# Shaping a nanobody against a histone H5–deaminase chimera

The target is a small chimera of histone H5 and human double-stranded RNA-specific adenosine deaminase. Its binding site is a mostly helical surface, where lysines and arginines lie near a tyrosine, a strand and a proline-containing loop.

Target sequence: GSHMASHPTYSEMIAAAIRAEGEGGGSSRQSIQAYIKSHYKVGHNKKEINRVLYSLLAAGVLKQTKGVPGSWALAK

Starting nanobody: QVKLQESGGGLVQPGGSLRLSCASSVPNFNDYNFGWYRQAPGKQRELVAGIDDDRQKYYADSVKGRFTISRDDAKNTVFLQMNSLTTEDTAVYYCNADDISLDPEDDYWGQGTQVTVSS

Predicted complex (target, then binder):
Amino acid sequence: GSHMASHPTYSEMIAAAIRAEGEGGGSSRQSIQAYIKSHYKVGHNKKEINRVLYSLLAAGVLKQTKGVPGSWALAK
Amino acid sequence: QVKLQESGGGLVQPGGSLRLSCASSVPNFNDYNFGWYRQAPGKQRELVAGIDDDRQKYYADSVKGRFTISRDDAKNTVFLQMNSLTTEDTAVYYCNADDISLDPEDDYWGQGTQVTVSS
């Protein structure tokens, strides 16, 4: 089997998605998922994307710009 | 219609414990991520603990080792056990249900329960 990843980590892909949308009110989960689906070979991985979003939020790497799920931004 | 109802808040001394409950009537309870958020006066609401539908748990660094989130899917209830409380834990605590299967984001919030840690 292949030992070489066909895509960056989910953390890296999520960061790229947020940066591509630019500064504003944060990115929706939907826009992050669409960006990742269109730019990487990850298929339909909504569950893993959601899991990583919450892990990064808890770690302080992301923030919720409105204090609610659906508004994801890079912390600083 | 759909409700999240928090209970278990109150006044407690530093070092004490409280257990918060969130009774939920969301459709398809098993499909939701649940979270406990808190908001102190003058601060933004912040995630304290989360638990996904596979029971993966997430904690803010400020509460790791002291707080435990859990869910009982048979009883449609989410819990937050809070131990070793300090005054910095004083806030309104909100239960949130986030249906990760929906686009766009569709989430529900409770009314909140006050936790006050004071001598």

Every structure and every change in binding described here is computed rather than measured. Each step mutates the template, the best design so far. Numbering is sequential along each chain, not by an antibody scheme, and residues belong to the nanobody unless marked as the target's.

## p.Asp53Ser and p.Asp103Ser

Do p.Asp53Ser and p.Asp103Ser do anything to binding at all? Yes, they are predicted to weaken it. In the template, Asp53 in CDR2 forms a salt bridge with target Lys47, while Asp103 in CDR3 pairs with target Lys46 and touches target Gln30. The variant has no reliable pose, perhaps because serine offers these lysines no opposite charge.

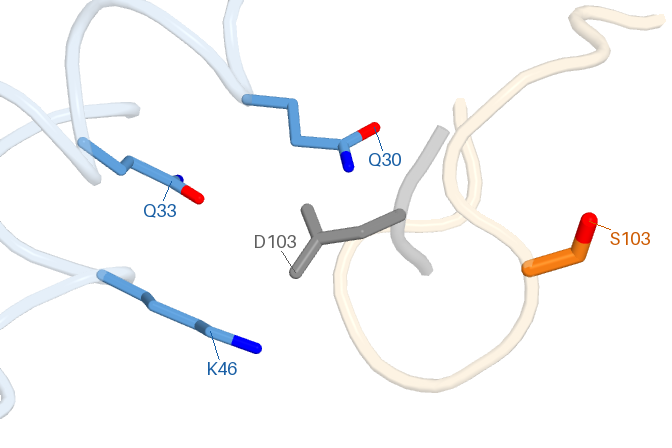
p.Asp103Ser laid onto the template's pose, with the old side chain gray, the new one orange, and target Gln30, Gln33 and Lys46 blue. These views use one predicted model apiece and draw its polar contacts as dashes; a bond that most other predictions lack is treated as absent in the text.

## p.Tyr58Leu and p.Ser101Ala

Is binding better after p.Tyr58Leu and p.Ser101Ala, or not? It is predicted to be far worse, with no convincing complex. Tyr58 in CDR2 lies against target Tyr54 and Ser55, whereas Ser101 in CDR3 only grazes target Lys46. Losing the broad ring is a plausible cause, though the mutations are not separated.

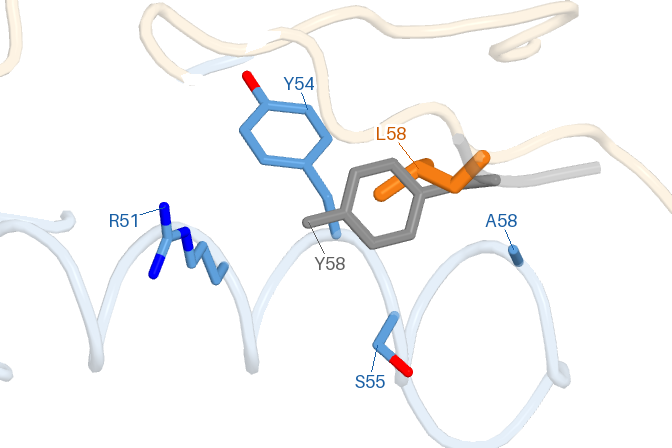
p.Tyr58Leu beside target Arg51, Tyr54, Ser55 and Ala58.

## p.Asp98Ser and p.Asp107Glu

Would a variant with p.Asp98Ser and p.Asp107Glu bind less well than the template? Yes, far less well in the prediction, and its placement is uncertain. Within CDR3, Asp98 makes a salt bridge to target Arg29 and a hydrogen bond to target Tyr54, while Asp107 merely brushes target Pro69. A short, neutral serine probably cannot fill the role of Asp98.

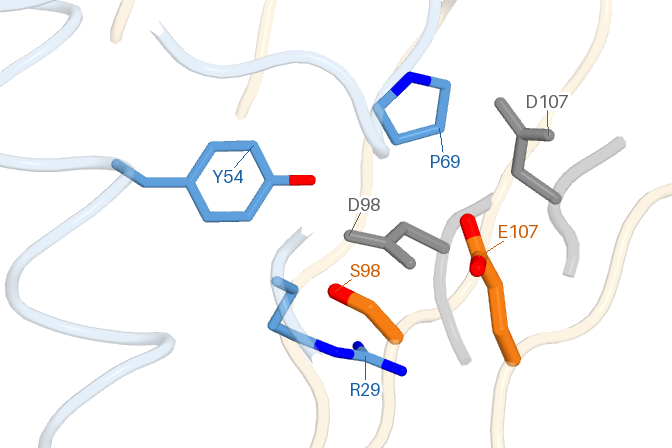
p.Asp98Ser and p.Asp107Glu with target Arg29, Tyr54 and Pro69.

## p.Gln56Arg

Could you say whether p.Gln56Arg is likely to hurt the interaction? Yes, it is expected to hurt. Gln56 in CDR2 has no lasting target contact, and the variant yields no dependable pose, so contacts do not explain the loss. Added positive charge may be unwelcome in this template.

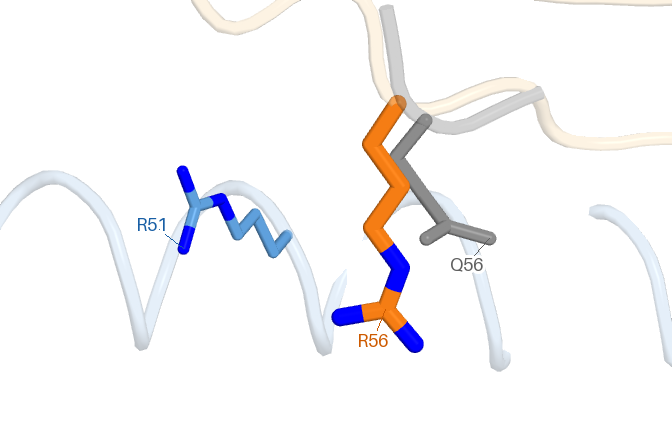
p.Gln56Arg near target Arg51.

## p.Asp52Gly, p.Ile100Asn and p.Leu102Tyr

Do p.Asp52Gly, p.Ile100Asn and p.Leu102Tyr affect binding at all? Yes, they greatly weaken predicted binding, leaving the pose unresolved. Asp52 in CDR2 pairs with target Arg51. In CDR3, Ile100 rests against target Lys47 and Asn50, and Leu102 has no regular partner. Lost charge, altered packing or added bulk could each contribute.

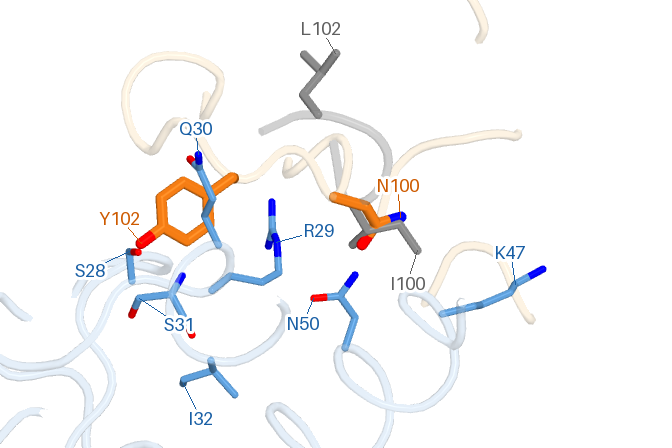
p.Ile100Asn and p.Leu102Tyr laid onto the template's pose, near target Arg29, Gln30, Lys47 and Asn50.

## p.Asp103His and p.Pro104Gln

Is binding better after p.Asp103His and p.Pro104Gln? Not better; the prediction is about unchanged. Asp103 engages target Gln30 and Lys46, and Pro104 skims target Gln30, but neither replacement holds a contact. Nearby Glu105 also loses its salt bridge to target Arg29. These CDR3 contacts seem dispensable, and the starting design remains the template.

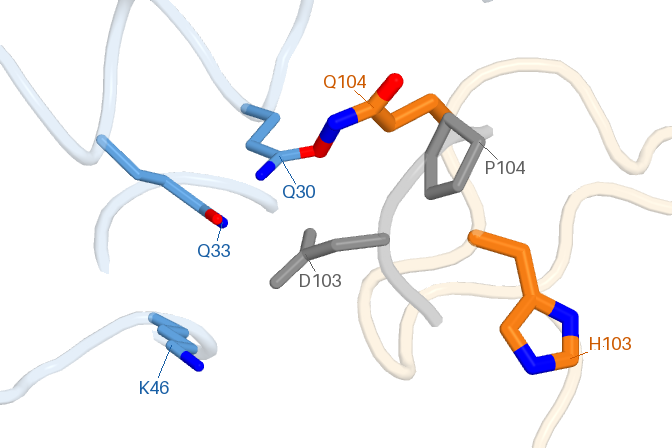
p.Asp103His and p.Pro104Gln with target Gln30, Gln33 and Lys46.

## p.Asp107Asn

Would the p.Asp107Asn variant bind less well than the template? No, it is predicted to bind better. Where aspartate only brushes target Pro69, asparagine settles against it, and framework Leu47 gains contact with target Ala58. The gain comes despite the loss of the Asp103 and Glu105 salt bridges. A neutral side chain probably sits more easily beside the nonpolar proline ring. This variant becomes the template.

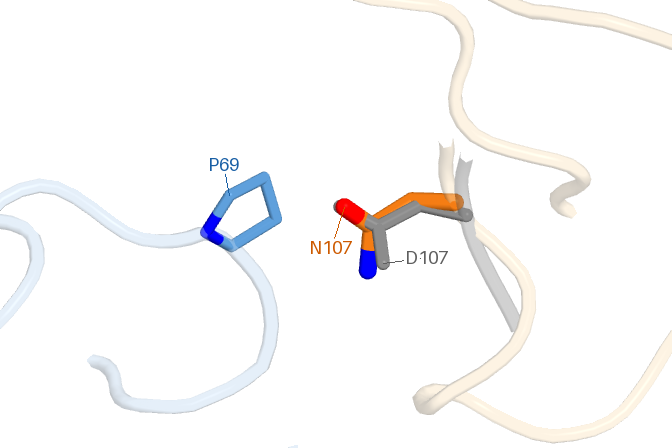
p.Asp107Asn beside target Pro69.

## p.Ser101Asp

Would you expect p.Ser101Asp to hurt the interaction? No, the modelled interaction stays about the same. Aspartate, like serine, hardly reaches target Lys46 and forms no salt bridge. Extra negative charge apparently does little without a well-placed partner, and the mutation is not kept.

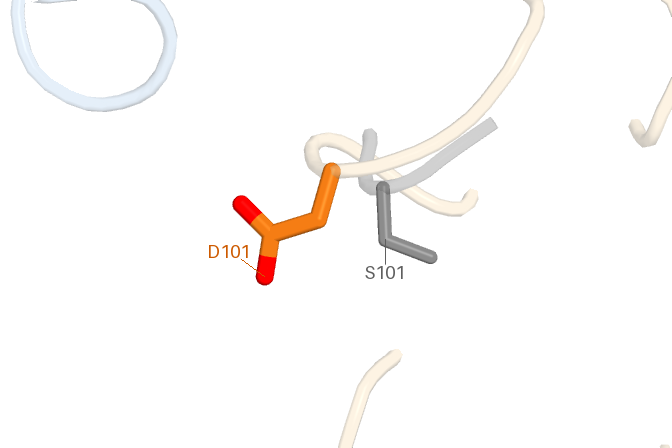
p.Ser101Asp, with no target residue close enough to be drawn.

## p.Asn96Gly and p.Ile100Thr

Do p.Asn96Gly and p.Ile100Thr do anything to binding? Yes, they strengthen it in the prediction, and both enter the template. CDR3 position 96 grazes target Pro69 before and after, while position 100 trades packing against target Asn50 for a faint touch on target Arg29.

The gains lie elsewhere. Asn33 in CDR1 now hydrogen-bonds to target Asn50 and meets target Tyr54, and framework Tyr37 reaches target Leu57, although Asp52 and Asp53 lose their salt bridges. The smaller side chains may let the nanobody reseat itself.

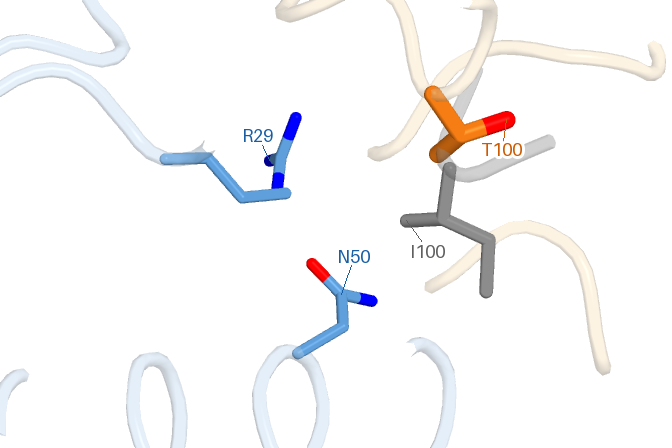
p.Ile100Thr with target Arg29 and Asn50.

## p.Tyr58Trp and p.Asp98Tyr

Is binding better after p.Tyr58Trp and p.Asp98Tyr, or not? It is computed to be much worse, and no trustworthy pose emerges. In this template Tyr58 spans target Arg51, Tyr54 and Ser55, where tryptophan may fit poorly. Tyrosine at 98 adds bulk and removes the charge that pairs with target Arg29.

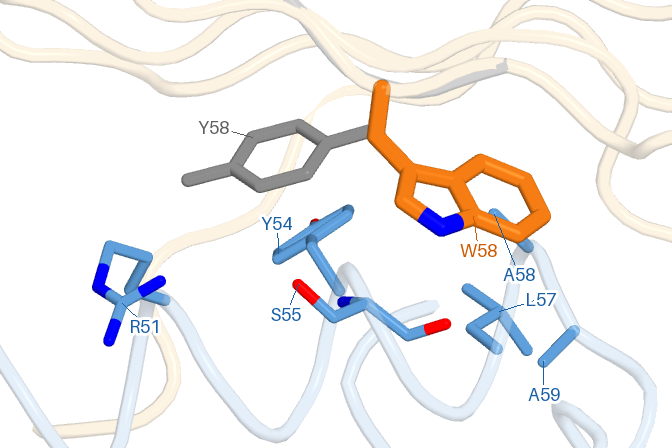
p.Tyr58Trp laid onto the template's pose, near target Arg51, Tyr54 and Ser55.

## p.Gln56Arg

Would the p.Gln56Arg variant bind less well than the present template? No, it is predicted to bind about as well, and it is not adopted. Unlike glutamine, Arg56 lies against target Arg51, which brings like charges close. Packing may offset repulsion here, and the earlier loss suggests that the balance depends on the surrounding design.

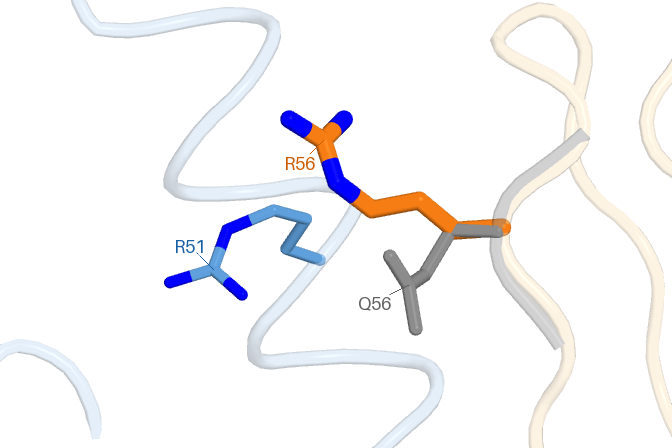
p.Gln56Arg alongside target Arg51.

## p.Asp53Ser and p.Tyr59Leu

Can you tell whether p.Asp53Ser and p.Tyr59Leu are likely to hurt the interaction? Yes, they are predicted to hurt it badly, and the variant cannot be placed with confidence. Asp53 now only skims target Asn50, as Tyr59 does target Ala58, so direct contacts explain little. Longer-range attraction or the shape of CDR2 may be involved.

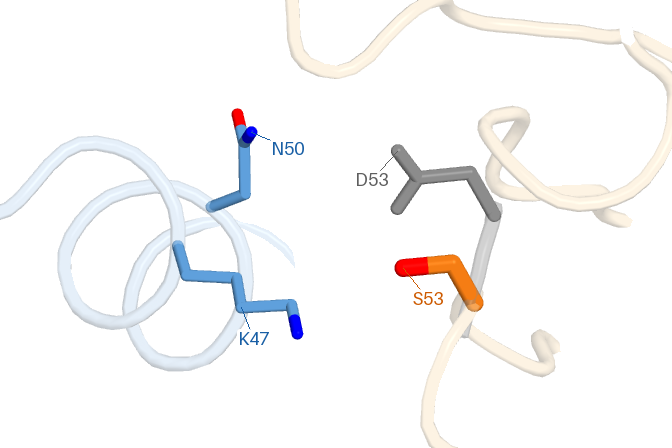
p.Asp53Ser with target Lys47 and Asn50.

## p.Asn33Tyr, p.Gly96Asn and p.Glu105Gln

Do p.Asn33Tyr, p.Gly96Asn and p.Glu105Gln change binding at all? Yes, they weaken modelled binding. Tyr33 touches target Asn50 and Tyr54 but lacks the hydrogen bond of Asn33. Position 96 still grazes target Pro69, and position 105 stays unengaged. Asp53 regains its bridge to target Lys47, but Asn107 loses the hydrogen bond it makes in the template to the backbone of target Pro69. Restoring a side chain at 96 may disturb the fit.

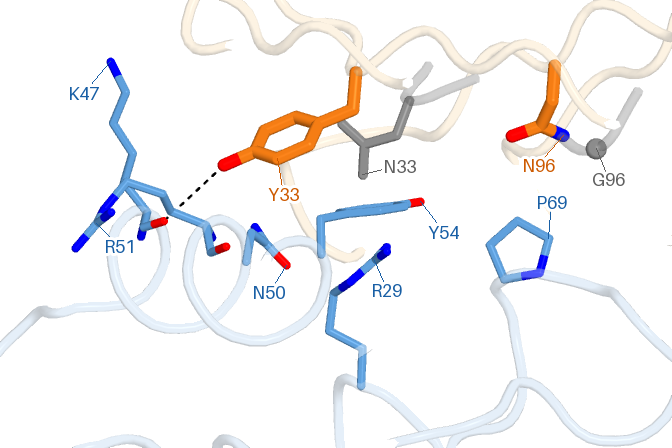
p.Asn33Tyr and p.Gly96Asn near target Asn50, Tyr54 and Pro69.

## p.Asn33Leu, p.Gly96Asn and p.Asn107Ile

Is binding better after p.Asn33Leu, p.Gly96Asn and p.Asn107Ile? No, it is predicted to be worse. Leu33 and Ile107 keep contact with target Tyr54 and Pro69 respectively, but their side chains cannot hydrogen-bond. Asn96 has no stable contact, and framework Trp109 lifts off target Val68 and Pro69. A restored bridge from Glu105 to target Arg29 apparently fails to compensate.

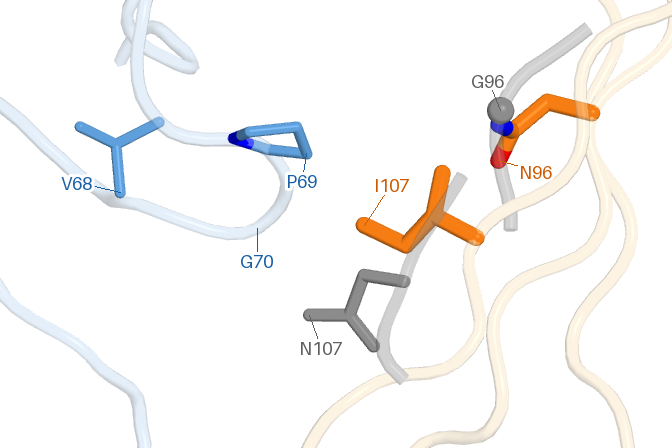
p.Asn107Ile and p.Gly96Asn with target Val68, Pro69 and Gly70.

## p.Tyr58Glu, p.Tyr59Leu and p.Asp98Gly

Would a variant with p.Tyr58Glu, p.Tyr59Leu and p.Asp98Gly bind less well? Yes, far less well by prediction, with no credible pose. Glutamate might seem to suit target Arg51, but it replaces the ring that covers this helix. Glycine removes the side-chain links to target Arg29 and Tyr54, and Tyr59, lightly touching target Ala58, goes too.

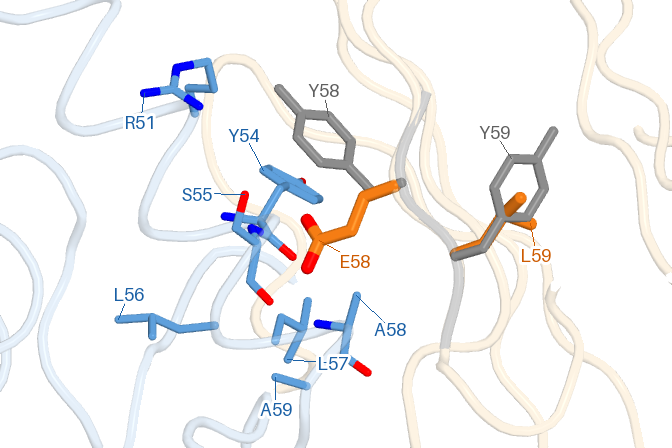
p.Tyr58Glu and p.Tyr59Leu laid onto the template's pose, near target Arg51, Tyr54, Ser55 and Ala58.

## p.Asp52Tyr

Could you judge whether p.Asp52Tyr is likely to hurt the interaction? Yes, the predicted damage is large, and no clear binding mode remains. Asp52 scarcely meets target Asn50 in this template, so its contacts do not account for the loss. A large ring may crowd the target helix, or the missing charge may matter.

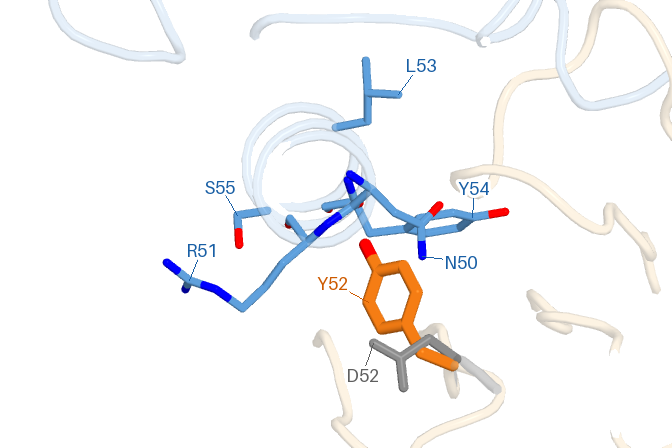
p.Asp52Tyr laid onto the template's pose, near target Asn50, Arg51 and Tyr54.

## p.Tyr58Gln, p.Ala97Phe and p.Pro104Asn

Do p.Tyr58Gln, p.Ala97Phe and p.Pro104Asn do anything to binding? Yes, computed binding weakens sharply, and the pose is in doubt. Glutamine lacks the flat face that Tyr58 presents to the target helix. Ala97 and Pro104 only brush target Pro69 and Gln30 respectively, though replacing them could reshape CDR3.

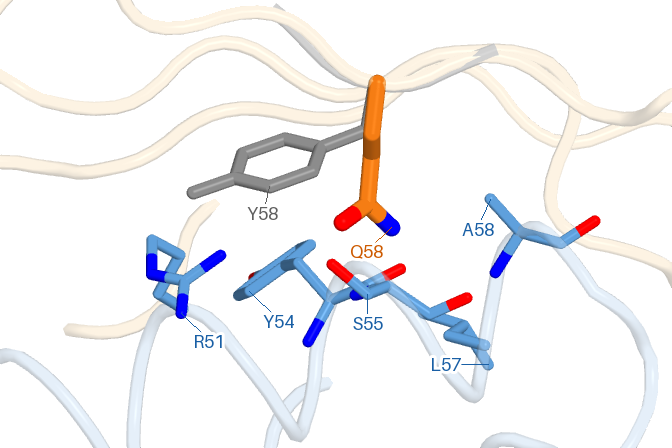
p.Tyr58Gln laid onto the template's pose, near target Arg51, Tyr54 and Ser55.

## p.Ala97Phe, p.Asp98Ser and p.Pro104Ser

Is binding better after p.Ala97Phe, p.Asp98Ser and p.Pro104Ser, or not? It is expected to be far worse, with no settled pose. Of the replaced residues, only Asp98 has substantial contacts, to target Arg29 and Tyr54. Its loss is a likely cause, but bulk at 97 or a looser loop could share the blame.

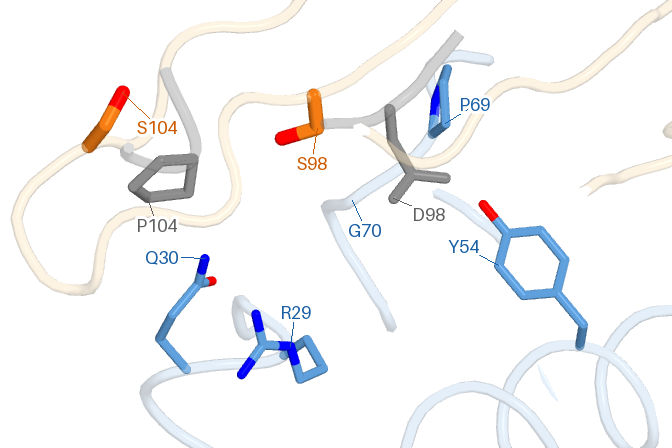
p.Asp98Ser and p.Pro104Ser with target Arg29, Gln30, Tyr54 and Pro69.

## p.Asn33Phe, p.Gln56Arg and p.Asn107Trp

Would a variant with p.Asn33Phe, p.Gln56Arg and p.Asn107Trp bind less well than the template? No, it is predicted to bind better, and it becomes the template. Phe33 lies against target Tyr54 and Trp107 against target Pro69, each giving up an asparagine's hydrogen bond. Arg56 again meets target Arg51.

Asp53 recovers its bridge to target Lys47, and Thr100 gains packing and a backbone hydrogen bond with target Asn50, while Tyr37 leaves target Leu57. Ring-against-ring contact may repay the lost hydrogen bonds, but no mutation can be credited alone.

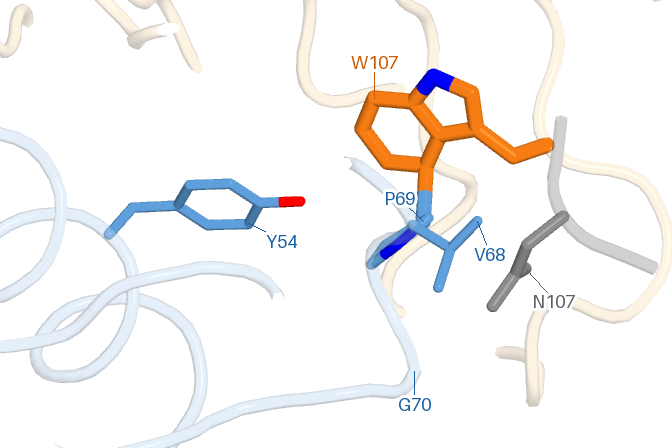
p.Asn107Trp with target Tyr54, Val68, Pro69 and Gly70.

## What the target wants

That last variant is the best overall, with far better predicted binding than the start and a moderately confident interface. It carries p.Asn33Phe, p.Gln56Arg, p.Asn96Gly, p.Ile100Thr and p.Asp107Trp.

Final nanobody: QVKLQESGGGLVQPGGSLRLSCASSVPNFNDYFFGWYRQAPGKQRELVAGIDDDRRKYYADSVKGRFTISRDDAKNTVFLQMNSLTTEDTAVYYCGADDTSLDPEDWYWGQGTQVTVSS

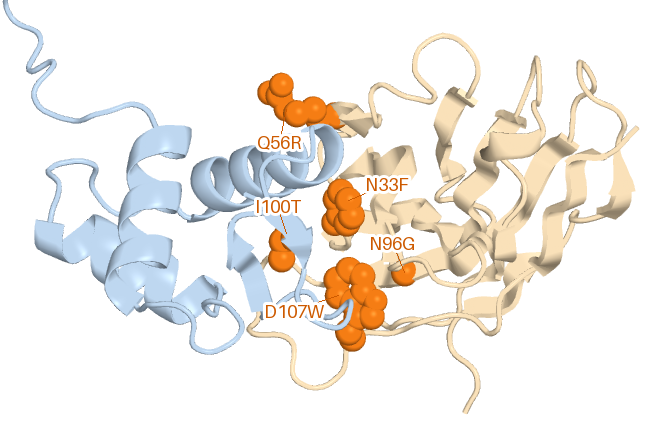
The final complex, with the target pale blue, the nanobody pale orange, and side chains that differ from the start as orange spheres.

The predictions favor tyrosine at 58 against target Arg51, Tyr54 and Ser55, and aspartate at 98 linking target Arg29 and Tyr54. Every variant replacing either fares far worse, though always alongside other mutations. They also favor an acidic CDR2, with Asp52 retained and Asp53 and Asp54 facing target Lys47. Framework Tyr37 and Leu47, never varied, add a hydrogen bond to target Gln64 and nonpolar contact with target Leu57 and Ala58, respectively.

Around this core, the favored designs place a neutral asparagine or tryptophan at 107 against target Pro69, combine Gly96 with Thr100, and offer target Tyr54 an asparagine or phenylalanine at 33. The predictions argue against tyrosine at 52 and, less cleanly, against serine at 53, leucine at 59, phenylalanine at 97 or a return to asparagine at 96. Although the site is basic, they give little reason to pursue salt bridges from positions 101, 103 or 105.